Student: The target is phosphoglycerate mutase from Curtobacterium: MLCTWVSHPEVTVDPTVRIQDWGLSPVGRARAAHIATLFPQPLRIVSSSERKALDTAGIIAGQWGSEFEVDEDLGEMDRSATGYLDPREFEPTVDAFFAEPHRSARGWERAIDAQSRVERAVRRIAAQTPERGIAFIAHGGVGALLLASLRREPISRALDQPAMGSSFAFDPQDWTALSSWEHVG
The starting antibody Fv is: VH: QVQLVQSGAEVKKPGSSVKVSCKASGGTFRTSSISWVRQAPGQGLEWMGGIFVPDGTTNYAQKFQGRVTITADESTSTAYMELSSLRSEDTAVYYCARGYSGDFASSHLYVWGQGTMVTVSS VL: QSVLTQPPSVSGAPGQRVTISCTGGNSNIGAGNFVHWYQQLPGAAPKLLIYGNSNRPSGVPDRFSGSQSGTSASLAITGLQADDEADYYCQSGDDSGNYIFFGGGTQLTVL

Backbone model:
């Protein structure tokens, strides 16, 4: 059964708010509505518990007139050790996160641990309804980790999404990626 | 099938408080938002505030900030709205309504409760 | 006064077309926030009629349609019937994403 991993689209950055509590920007809301039109029929929707993913799932569910589910284990790598980093610090930290998967970058969740967490969650969720397609509404960072696992490749930032609001298809039974990231635009 | 059933009509004295309940059945309460909307006799709809059940975030219209409290109890699938320091101008029908998203600005209200009449008189 | 402006009343004869406007500004409809429409029959709770500017829920006939342009939205009703006589409200939100605004409402009379 075909599954799709969807990264949340554009957010409103607010350094005074915890990153997991950031919501979609107006552009992000429009892109989430567009994502709903790309599926030939409604799917089972499972979102991470972060606000930006919940907003995305809610918009898609609203377009379909359907419900969605939440699973905390679909969350982005835990970055709470640093909180918000400006781009000059953020980008090198993300590079380190991907480059050394068995080491914590500045106290962040290790990439190997985040990959394991998301892999277990996706396997568990897909096993509940093996005959049903699923849209996983989540994040780019852990999406790159999942994609590496699905391709049986080393963790690398080269597998990062091209932009927020991207998706890839995969087969959870064969544990195989069926596409690369495609930006929904 | 999603339904919202509200508590019964209330008659209150000025200066008191009222707490209206809104019990949801059908659908998934845990991933919903609940808005409260009132309508004074012969008047239009007025949004009071809402709660996004997944994270408990509340937003209140400025007019009601400080007088309204909205809560949700996932174990009973029930939302509550409490309005304090009642005045005669608070006489209205109070509706709860269900939405999909914590982004209230974009969310349509696809199921409405039957309404609860609150009369404030001395 | 309401942030979203609707005409207080409109009227039409059976079979005719009417439109109901909803005018906002740059901080709501103009910020890209959707417009939704509700019908309220006498003595009843509001009912969703149009969502996301132009989408109809199941059970709403296609003679109801919505559109949006710039800072304004419009509800069109064709083939007017006596039971369309109701109050109609538009809804949108603010640019922060936190608040809902309703228009002041429009009373439709079918003559």
């Amino acid at each position: 059964m075909l599954c799709t991993w969807v990264s949340h689209p554009e957010v409103t950055v607010d350094p005074t708010v915890r990153i997991q509590d950031w919501g979609l920007s107006p552009v992000g809301r429009a892109r989430a509505a567009h994502i709903a039109t790309l599926f030939p029929q409604p799917l089972r929707i499972v979102s991470s518990s972060e606000r930006k993913a919940l907003d995305t799932a809610g918009i898609i569910a609203g377009q379909w007139g359907s419900e969605f589910e939440v699973d905390e284990d679909l969350g982005e790598m835990d970055r709470s050790a640093t909180g918000y980093l400006d781009p000059r610090e953020f980008e090198p930290t993300v590079d380190a996160f991907f480059a050394e998967p068995h080491r914590s970058a500045r106290g962040w969740e290790r990439a190997i641990d985040a990959q394991s967490r998301v892999e277990r969650a996706v396997r568990r969720i897909a096993a509940q309804t093996p005959e049903r397609g699923i849209a996983f509404i989540a994040h780019g960072g852990v999406g790159a980790l999942l994609l590496a696992s699905l391709r049986r490749e080393p963790i690398s930032r080269a597998l990062d999404q091209p932009a927020m609001g991207s998706s890839f298809a995969f087969d959870p039974q064969d544990w195989t990626a069926l596409s690369s990231w495609e930006h929904v635009g | 099938q999603v339904q919202l059933v509200q508590s019964g009509a209330e008659v209150k004295k000025p200066g008191s408080s009222v707490k209206v309940s809104c019990k949801a059945s059908g659908g998934t309460f845990r991933t919903s938002s609940i808005s409260w909307v009132r309508q004074a006799p012969g008047q239009g709809l007025e949004w009071m505030g809402g709660i996004f059940v997944p994270d408990g975030t509340t937003n209140y219209a400025q007019k009601f900030q400080g007088r309204v409290t909205i809560t949700a109890d996932e174990s009973t699938s029930t939302a509550y709205m409490e309005l304090s320091s009642l005045r005669s101008e608070d006489t209205a029908v109070y509706y709860c309504a269900r939405g999909y998203s914590g982004d209230f600005a974009s969310s349509h209200l696809y199921v409405w409760g039957q309404g609860t009449m609150v009369t404030v008189s001395s | 006064q309401s942030v979203l402006t609707q005409p207080p009343s409109v009227s039409g004869a059976p079979g005719q077309r009417v439109t109901i406007s909803c005018t906002g500004g740059n901080s709501n409809i103009g910020a890209g926030n959707f417009v939704h429409w509700y019908q309220q029959l006498p003595g009843a709770a509001p009912k969703l009629l149009i969502y996301g500017n132009s989408n109809r829920p199941s059970g709403v006939p296609d003679r109801f349609s919505g559109s949006q342009s710039g800072t304004s939205a419009s509800l069109a009703i064709t083939g007017l019937q006596a039971d369309d006589e109701a109050d109609y409200y538009c809804q949108s939100g603010d640019d922060s994403g936190n608040y809902i605004f309703f228009g002041g409402g429009t009373q439709l009379t079918v003559l």

Tutor: All the structures and binding effects here come from computation rather than measurement.

Student: Numbering each chain sequentially, round one is VH Tyr100Met. The tyrosine rests against the target's Gly58, Ala61 and Gly62. What happens?

Tutor: It is predicted to be very harmful, leaving no reliable model of the complex. Glycines leave a helix surface exposed, and a flat ring probably covers it better than a flexible methionine.

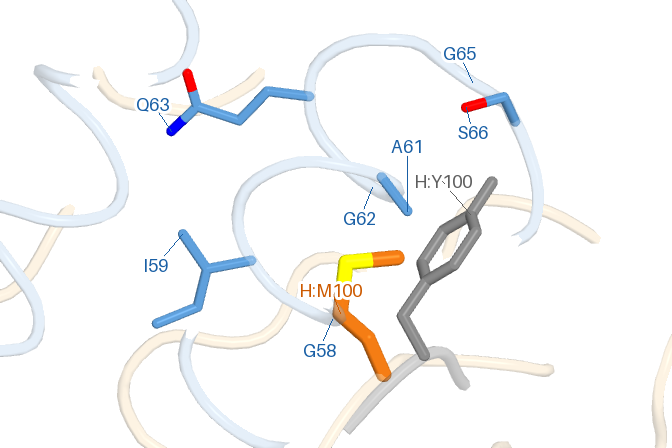
VH Tyr100Met near target Gly58, Ala61 and Gly62, with the old side chain gray, the new one orange and target residues blue. Dashes in these pictures mark polar contacts in a single prediction; the description keeps to bonds found in a majority of the models.

Student: What about VH His108Asn, where histidine lies against target Gly62?

Tutor: This too is predicted to be very harmful, and the binding arrangement becomes uncertain. Asparagine may be too short to reach the helix. The starting design remains the incumbent.

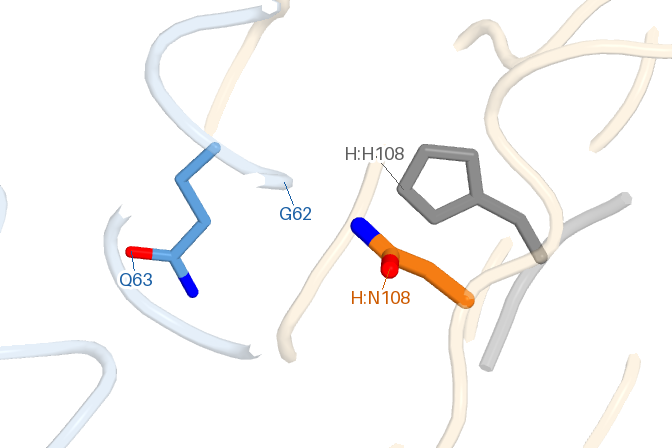
VH His108Asn beside target Gly62 and Gln63.

Student: Next come VH Thr28Asn and VH His108Gln together. The threonine's backbone hydrogen-bonds to target Glu67, and the histidine touches target Gly62.

Tutor: The pair is predicted to be helpful and becomes the incumbent. VH Asn28 hydrogen-bonds to the backbone of target Phe68, and VH Gln108 to that of target Gly62. VH Thr31 also gains contact with target Glu69, and VH Tyr100 with target Ser66. Amides suit exposed backbone, and glutamine reaches farther than asparagine, but neither substitution can take the credit alone.

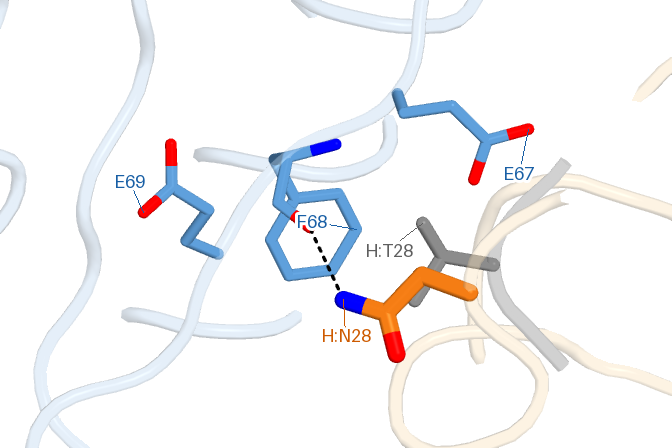
VH Thr28Asn beside target Glu67, Phe68 and Glu69.

Student: And VL Asp95Ser? The aspartate hydrogen-bonds through its backbone to target Arg29.

Tutor: That is predicted to be harmless, with no real gain, so the incumbent stays. Serine keeps the same bond, presumably because it needs no particular side chain.

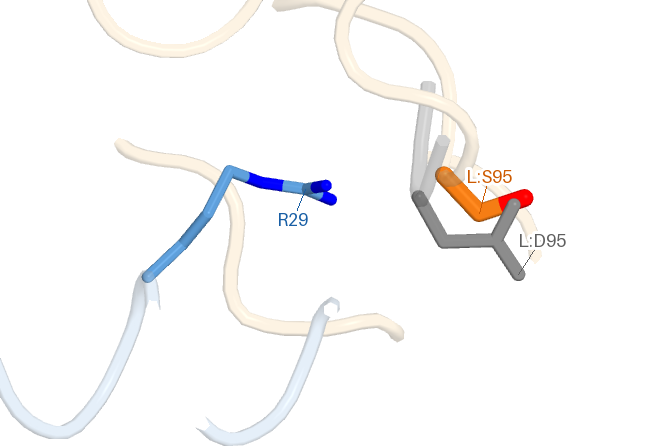
VL Asp95Ser with target Arg29.

Student: VH Asp103 lies against target Arg29 and forms a salt bridge with it. How does VH Asp103Asn fare?

Tutor: It is predicted to be harmless, leaving things about level, and is not adopted. Asparagine loses the salt bridge but still touches the arginine, suggesting that this charge adds little overall.

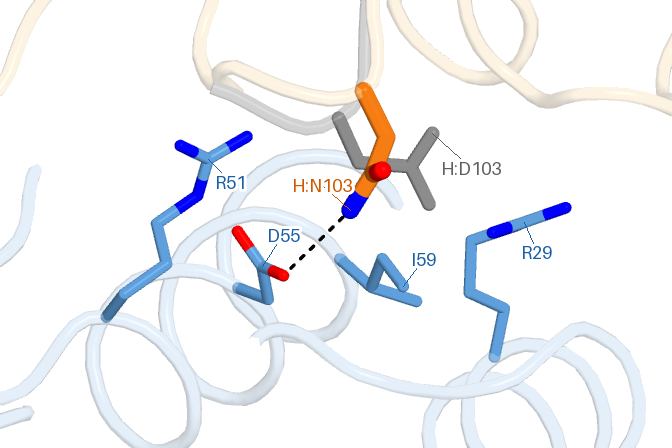
VH Asp103Asn among target Arg29, Arg51, Asp55 and Ile59.

Student: What does VH Thr57Trp do? The threonine hydrogen-bonds to target Arg51.

Tutor: The substitution is predicted to be harmful. Tryptophan lies against the arginine without that bond, and VH Phe52 loses its own contact with the same residue. The bulky ring seems a poor trade for a small polar partner.

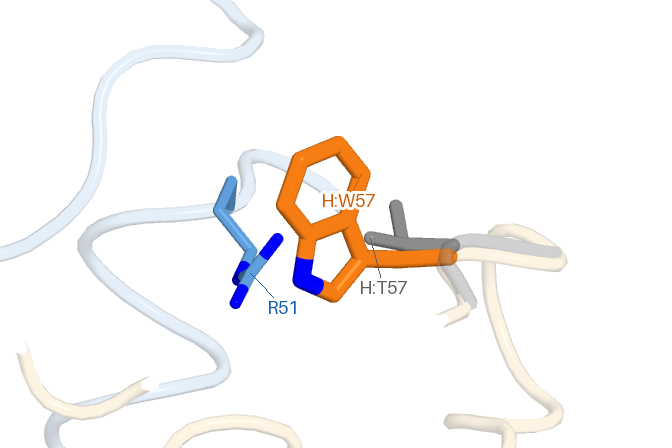
VH Thr57Trp next to target Arg51.

Student: Then VH Gln108Pro, replacing the hydrogen-bond partner of target Gly62's backbone?

Tutor: Proline is predicted to be very harmful, and no dependable complex emerges. It cannot donate a hydrogen bond, and its rigid ring may distort CDR-H3.

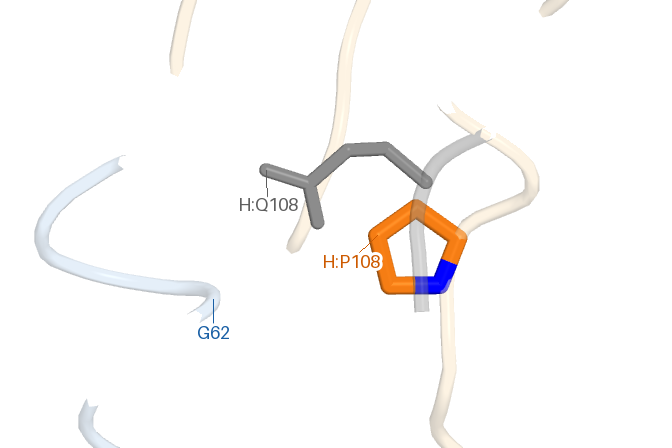
VH Gln108Pro near target Gly62.

Student: Suppose VH Asn28Ile comes with VH Gln108His. The old residues bond to the backbone of target Phe68 and Gly62, respectively.

Tutor: Together they are predicted to be very harmful, with no trustworthy placement of the antibody. The starting design tolerates this histidine, so suspicion falls on isoleucine, whose side chain cannot hydrogen-bond, but its effect isn't isolated.

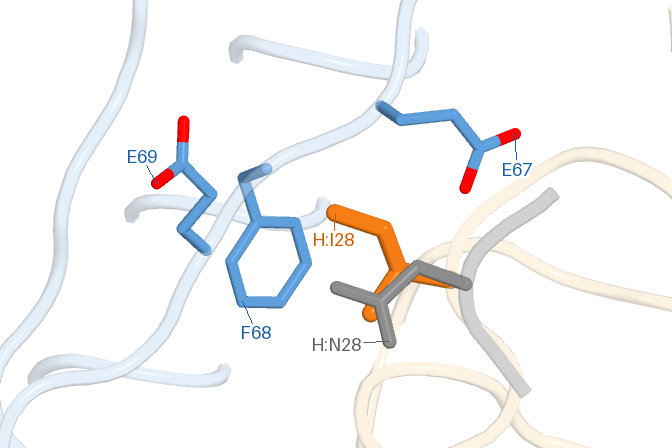
VH Asn28Ile by target Glu67, Phe68 and Glu69.

Student: What about VH Arg98Gly with VH Ser101Asn? The arginine forms a salt bridge with target Glu67, and the serine sits against target Gly58.

Tutor: This combination is predicted to be very harmful, and its contacts can't be read with confidence. Glycine removes the charge partner, while asparagine may crowd the helix. Either could be responsible.

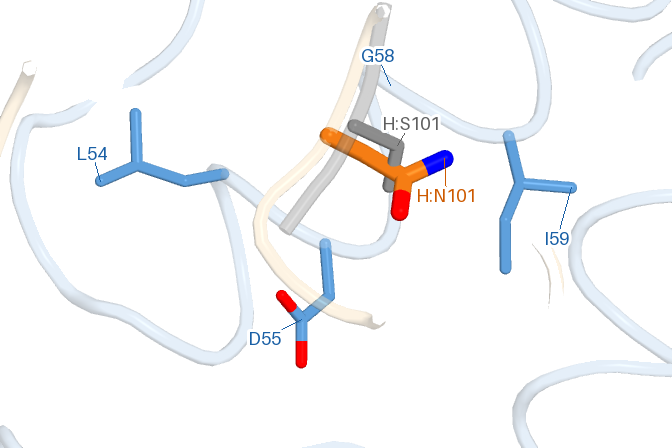
VH Ser101Asn near target Leu54, Asp55, Gly58 and Ile59.

Student: And VH Asn28Ser alone, at the residue that bonds to target Phe68's backbone?

Tutor: It is predicted to be harmful. Serine only grazes target Glu67 and is probably too short to make asparagine's bond. Being polar is apparently not enough.

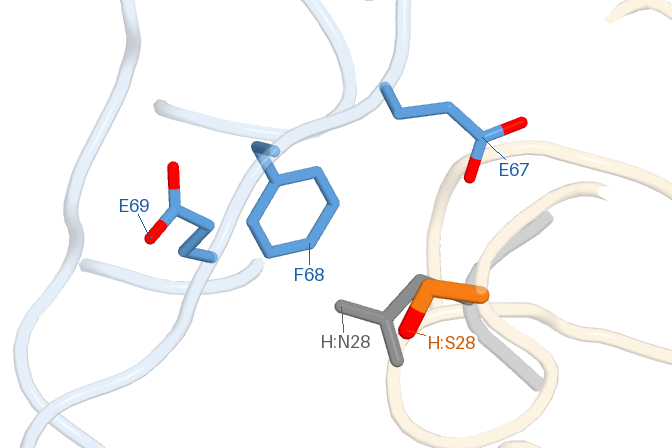
VH Asn28Ser alongside target Glu67, Phe68 and Glu69.

Student: Now VH Gln108Leu with VL Phe34His. The glutamine bonds to target Gly62's backbone, and the phenylalanine touches target Ala33 and Gln63.

Tutor: The pair is predicted to be very harmful, yielding no convincing bound structure. Leucine cannot make that bond and histidine offers a smaller, more polar ring, though their effects can't be separated. The round-three design is still the incumbent.

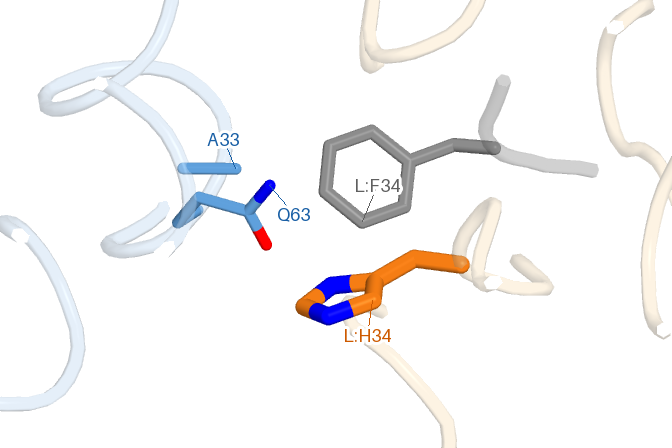
VL Phe34His with target Ala33 and Gln63.

Student: VL Asn55, in CDR-L2, only brushes target Gln63. What comes of VL Asn55Lys?

Tutor: It is predicted to be very helpful, giving a new incumbent. Lysine hydrogen-bonds to the backbone of target Gln63, and VH Tyr100 gains contact with target Glu67. The longer side chain likely reaches a carbonyl near the helix end, where positive charge is often welcome.

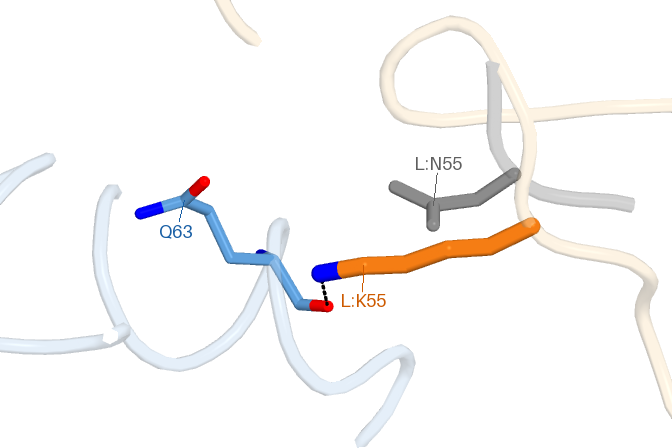
VL Asn55Lys beside target Gln63.

Student: How about VH Gly102Lys with VH Tyr110Arg? The glycine's backbone bonds to target Arg51, and the tyrosine hydrogen-bonds to target Glu67.

Tutor: These are predicted to be very harmful together, leaving the complex poorly defined. Lysine brings bulk and like charge toward the target's arginine, and the other substitution removes the tyrosine's hydroxyl. Which matters more is unresolved.

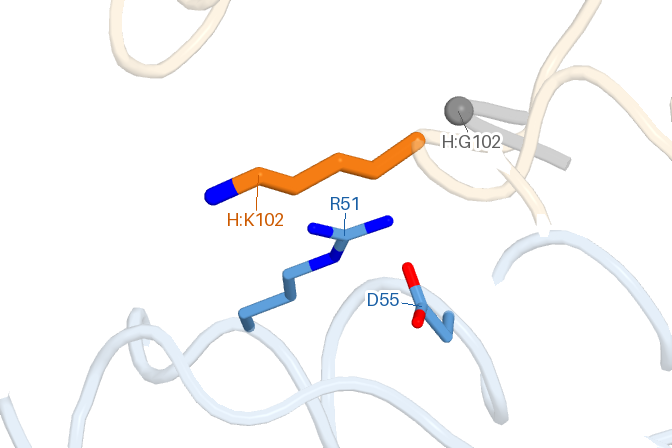
VH Gly102Lys near target Arg51 and Asp55.

Student: And VH Thr31Met? The threonine bonds to target Phe68's backbone and nestles against target Phe68, Glu69 and Val70.

Tutor: Methionine is predicted to be very harmful. It retains only the contact with target Val70, and VH Asn28 also loses its bond to target Phe68. The compact threonine and its hydroxyl probably hold CDR-H1 against this stretch.

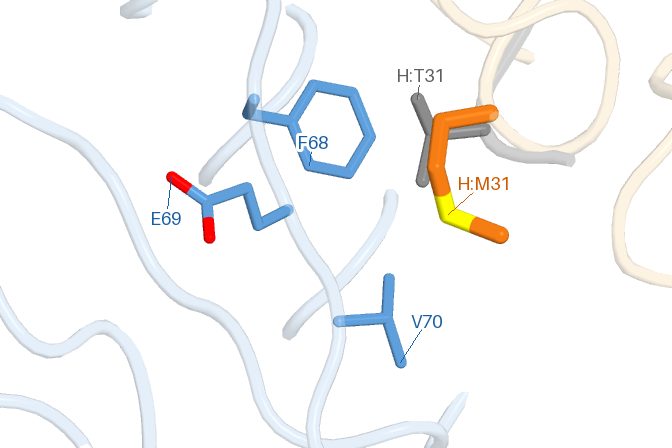
VH Thr31Met along target Phe68, Glu69 and Val70.

Student: What about VH Pro54Phe in CDR-H2, where proline hardly reaches target Leu54?

Tutor: This is predicted to be very helpful and is carried forward. The ring settles against target Ser49, Leu54 and Val70, apparently covering a largely hydrophobic patch that proline leaves open. VH Phe52 trades contact with target Arg51 for target Phe68, and the backbone of VL Asp94 gains a bond to target Arg29.

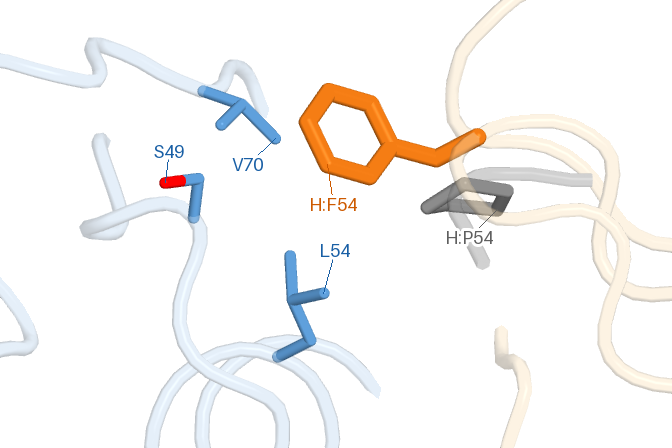
VH Pro54Phe with target Ser49, Leu54 and Val70.

Student: Then VH Tyr100Ser with VH Asp103Trp? The tyrosine spans target Gly62, Gly65, Ser66 and Glu67, bonding to Gly65's backbone. The aspartate forms a salt bridge with target Arg29 and touches target Ile59.

Tutor: The combination is predicted to be very harmful. Serine merely skims target Gly58, Gly62 and Phe68. Tryptophan lies against target Arg51, as VH Phe52 does again, while VL Asn33 and Asp94 lose their bonds to target Arg29. Losing the tyrosine's ring would fit round one, but tryptophan may also disturb the interface.

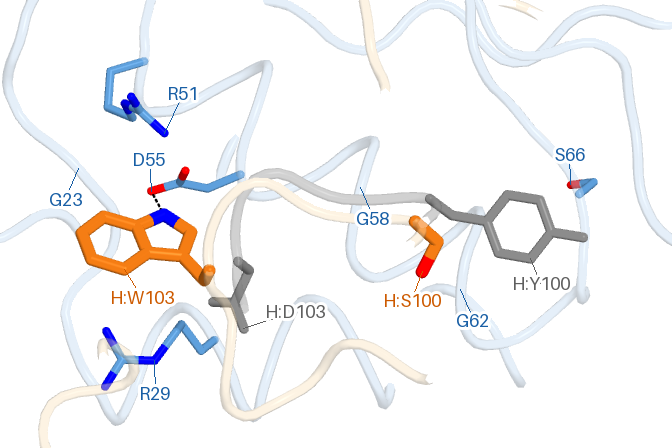
VH Tyr100Ser and VH Asp103Trp amid target Arg29, Arg51, Gly58, Gly62 and Ser66.

Student: Which design is best overall?

Tutor: The one combining VH Thr28Asn, Pro54Phe and His108Gln with VL Asn55Lys, which is predicted to bind far better than the start. Its sequence is: VH: QVQLVQSGAEVKKPGSSVKVSCKASGGNFRTSSISWVRQAPGQGLEWMGGIFVFDGTTNYAQKFQGRVTITADESTSTAYMELSSLRSEDTAVYYCARGYSGDFASSQLYVWGQGTMVTVSS VL: QSVLTQPPSVSGAPGQRVTISCTGGNSNIGAGNFVHWYQQLPGAAPKLLIYGNSKRPSGVPDRFSGSQSGTSASLAITGLQADDEADYYCQSGDDSGNYIFFGGGTQLTVL

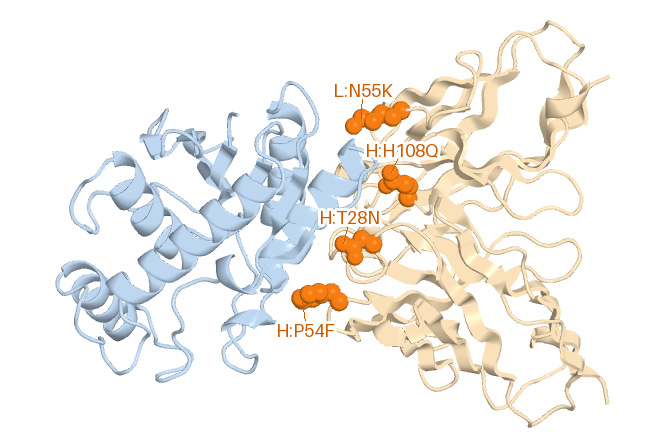
The final complex, with the target pale blue, the binder pale orange and side chains that differ from the start as orange spheres.

Student: So what does this target want from a binder?

Tutor: The predictions favor aromatic rings in two places: VH Tyr100 over target Gly62 and the loop that follows, and VH Phe54 on target Ser49, Leu54 and Val70. They also favor polar side chains long enough to reach exposed backbone, with VL Lys55 at target Gln63, VH Gln108 at target Gly62 and VH Thr31 at target Phe68. At VH position 28, asparagine is preferred to serine, although in the final model it bonds through its backbone to target Glu67.

Among the target's charged residues, Glu67 pairs with VH Arg98, whose role is never isolated, and Arg51 with VH Asp55 and the small, polar VH Thr57. Around target Arg29, either VH Asp103 or VL Asp95 can give up its charge with little predicted effect.

The predictions argue against replacing VH Tyr100 with methionine or serine, putting long or bulky hydrophobic residues at VH positions 31 and 57, and using asparagine or proline at VH position 108.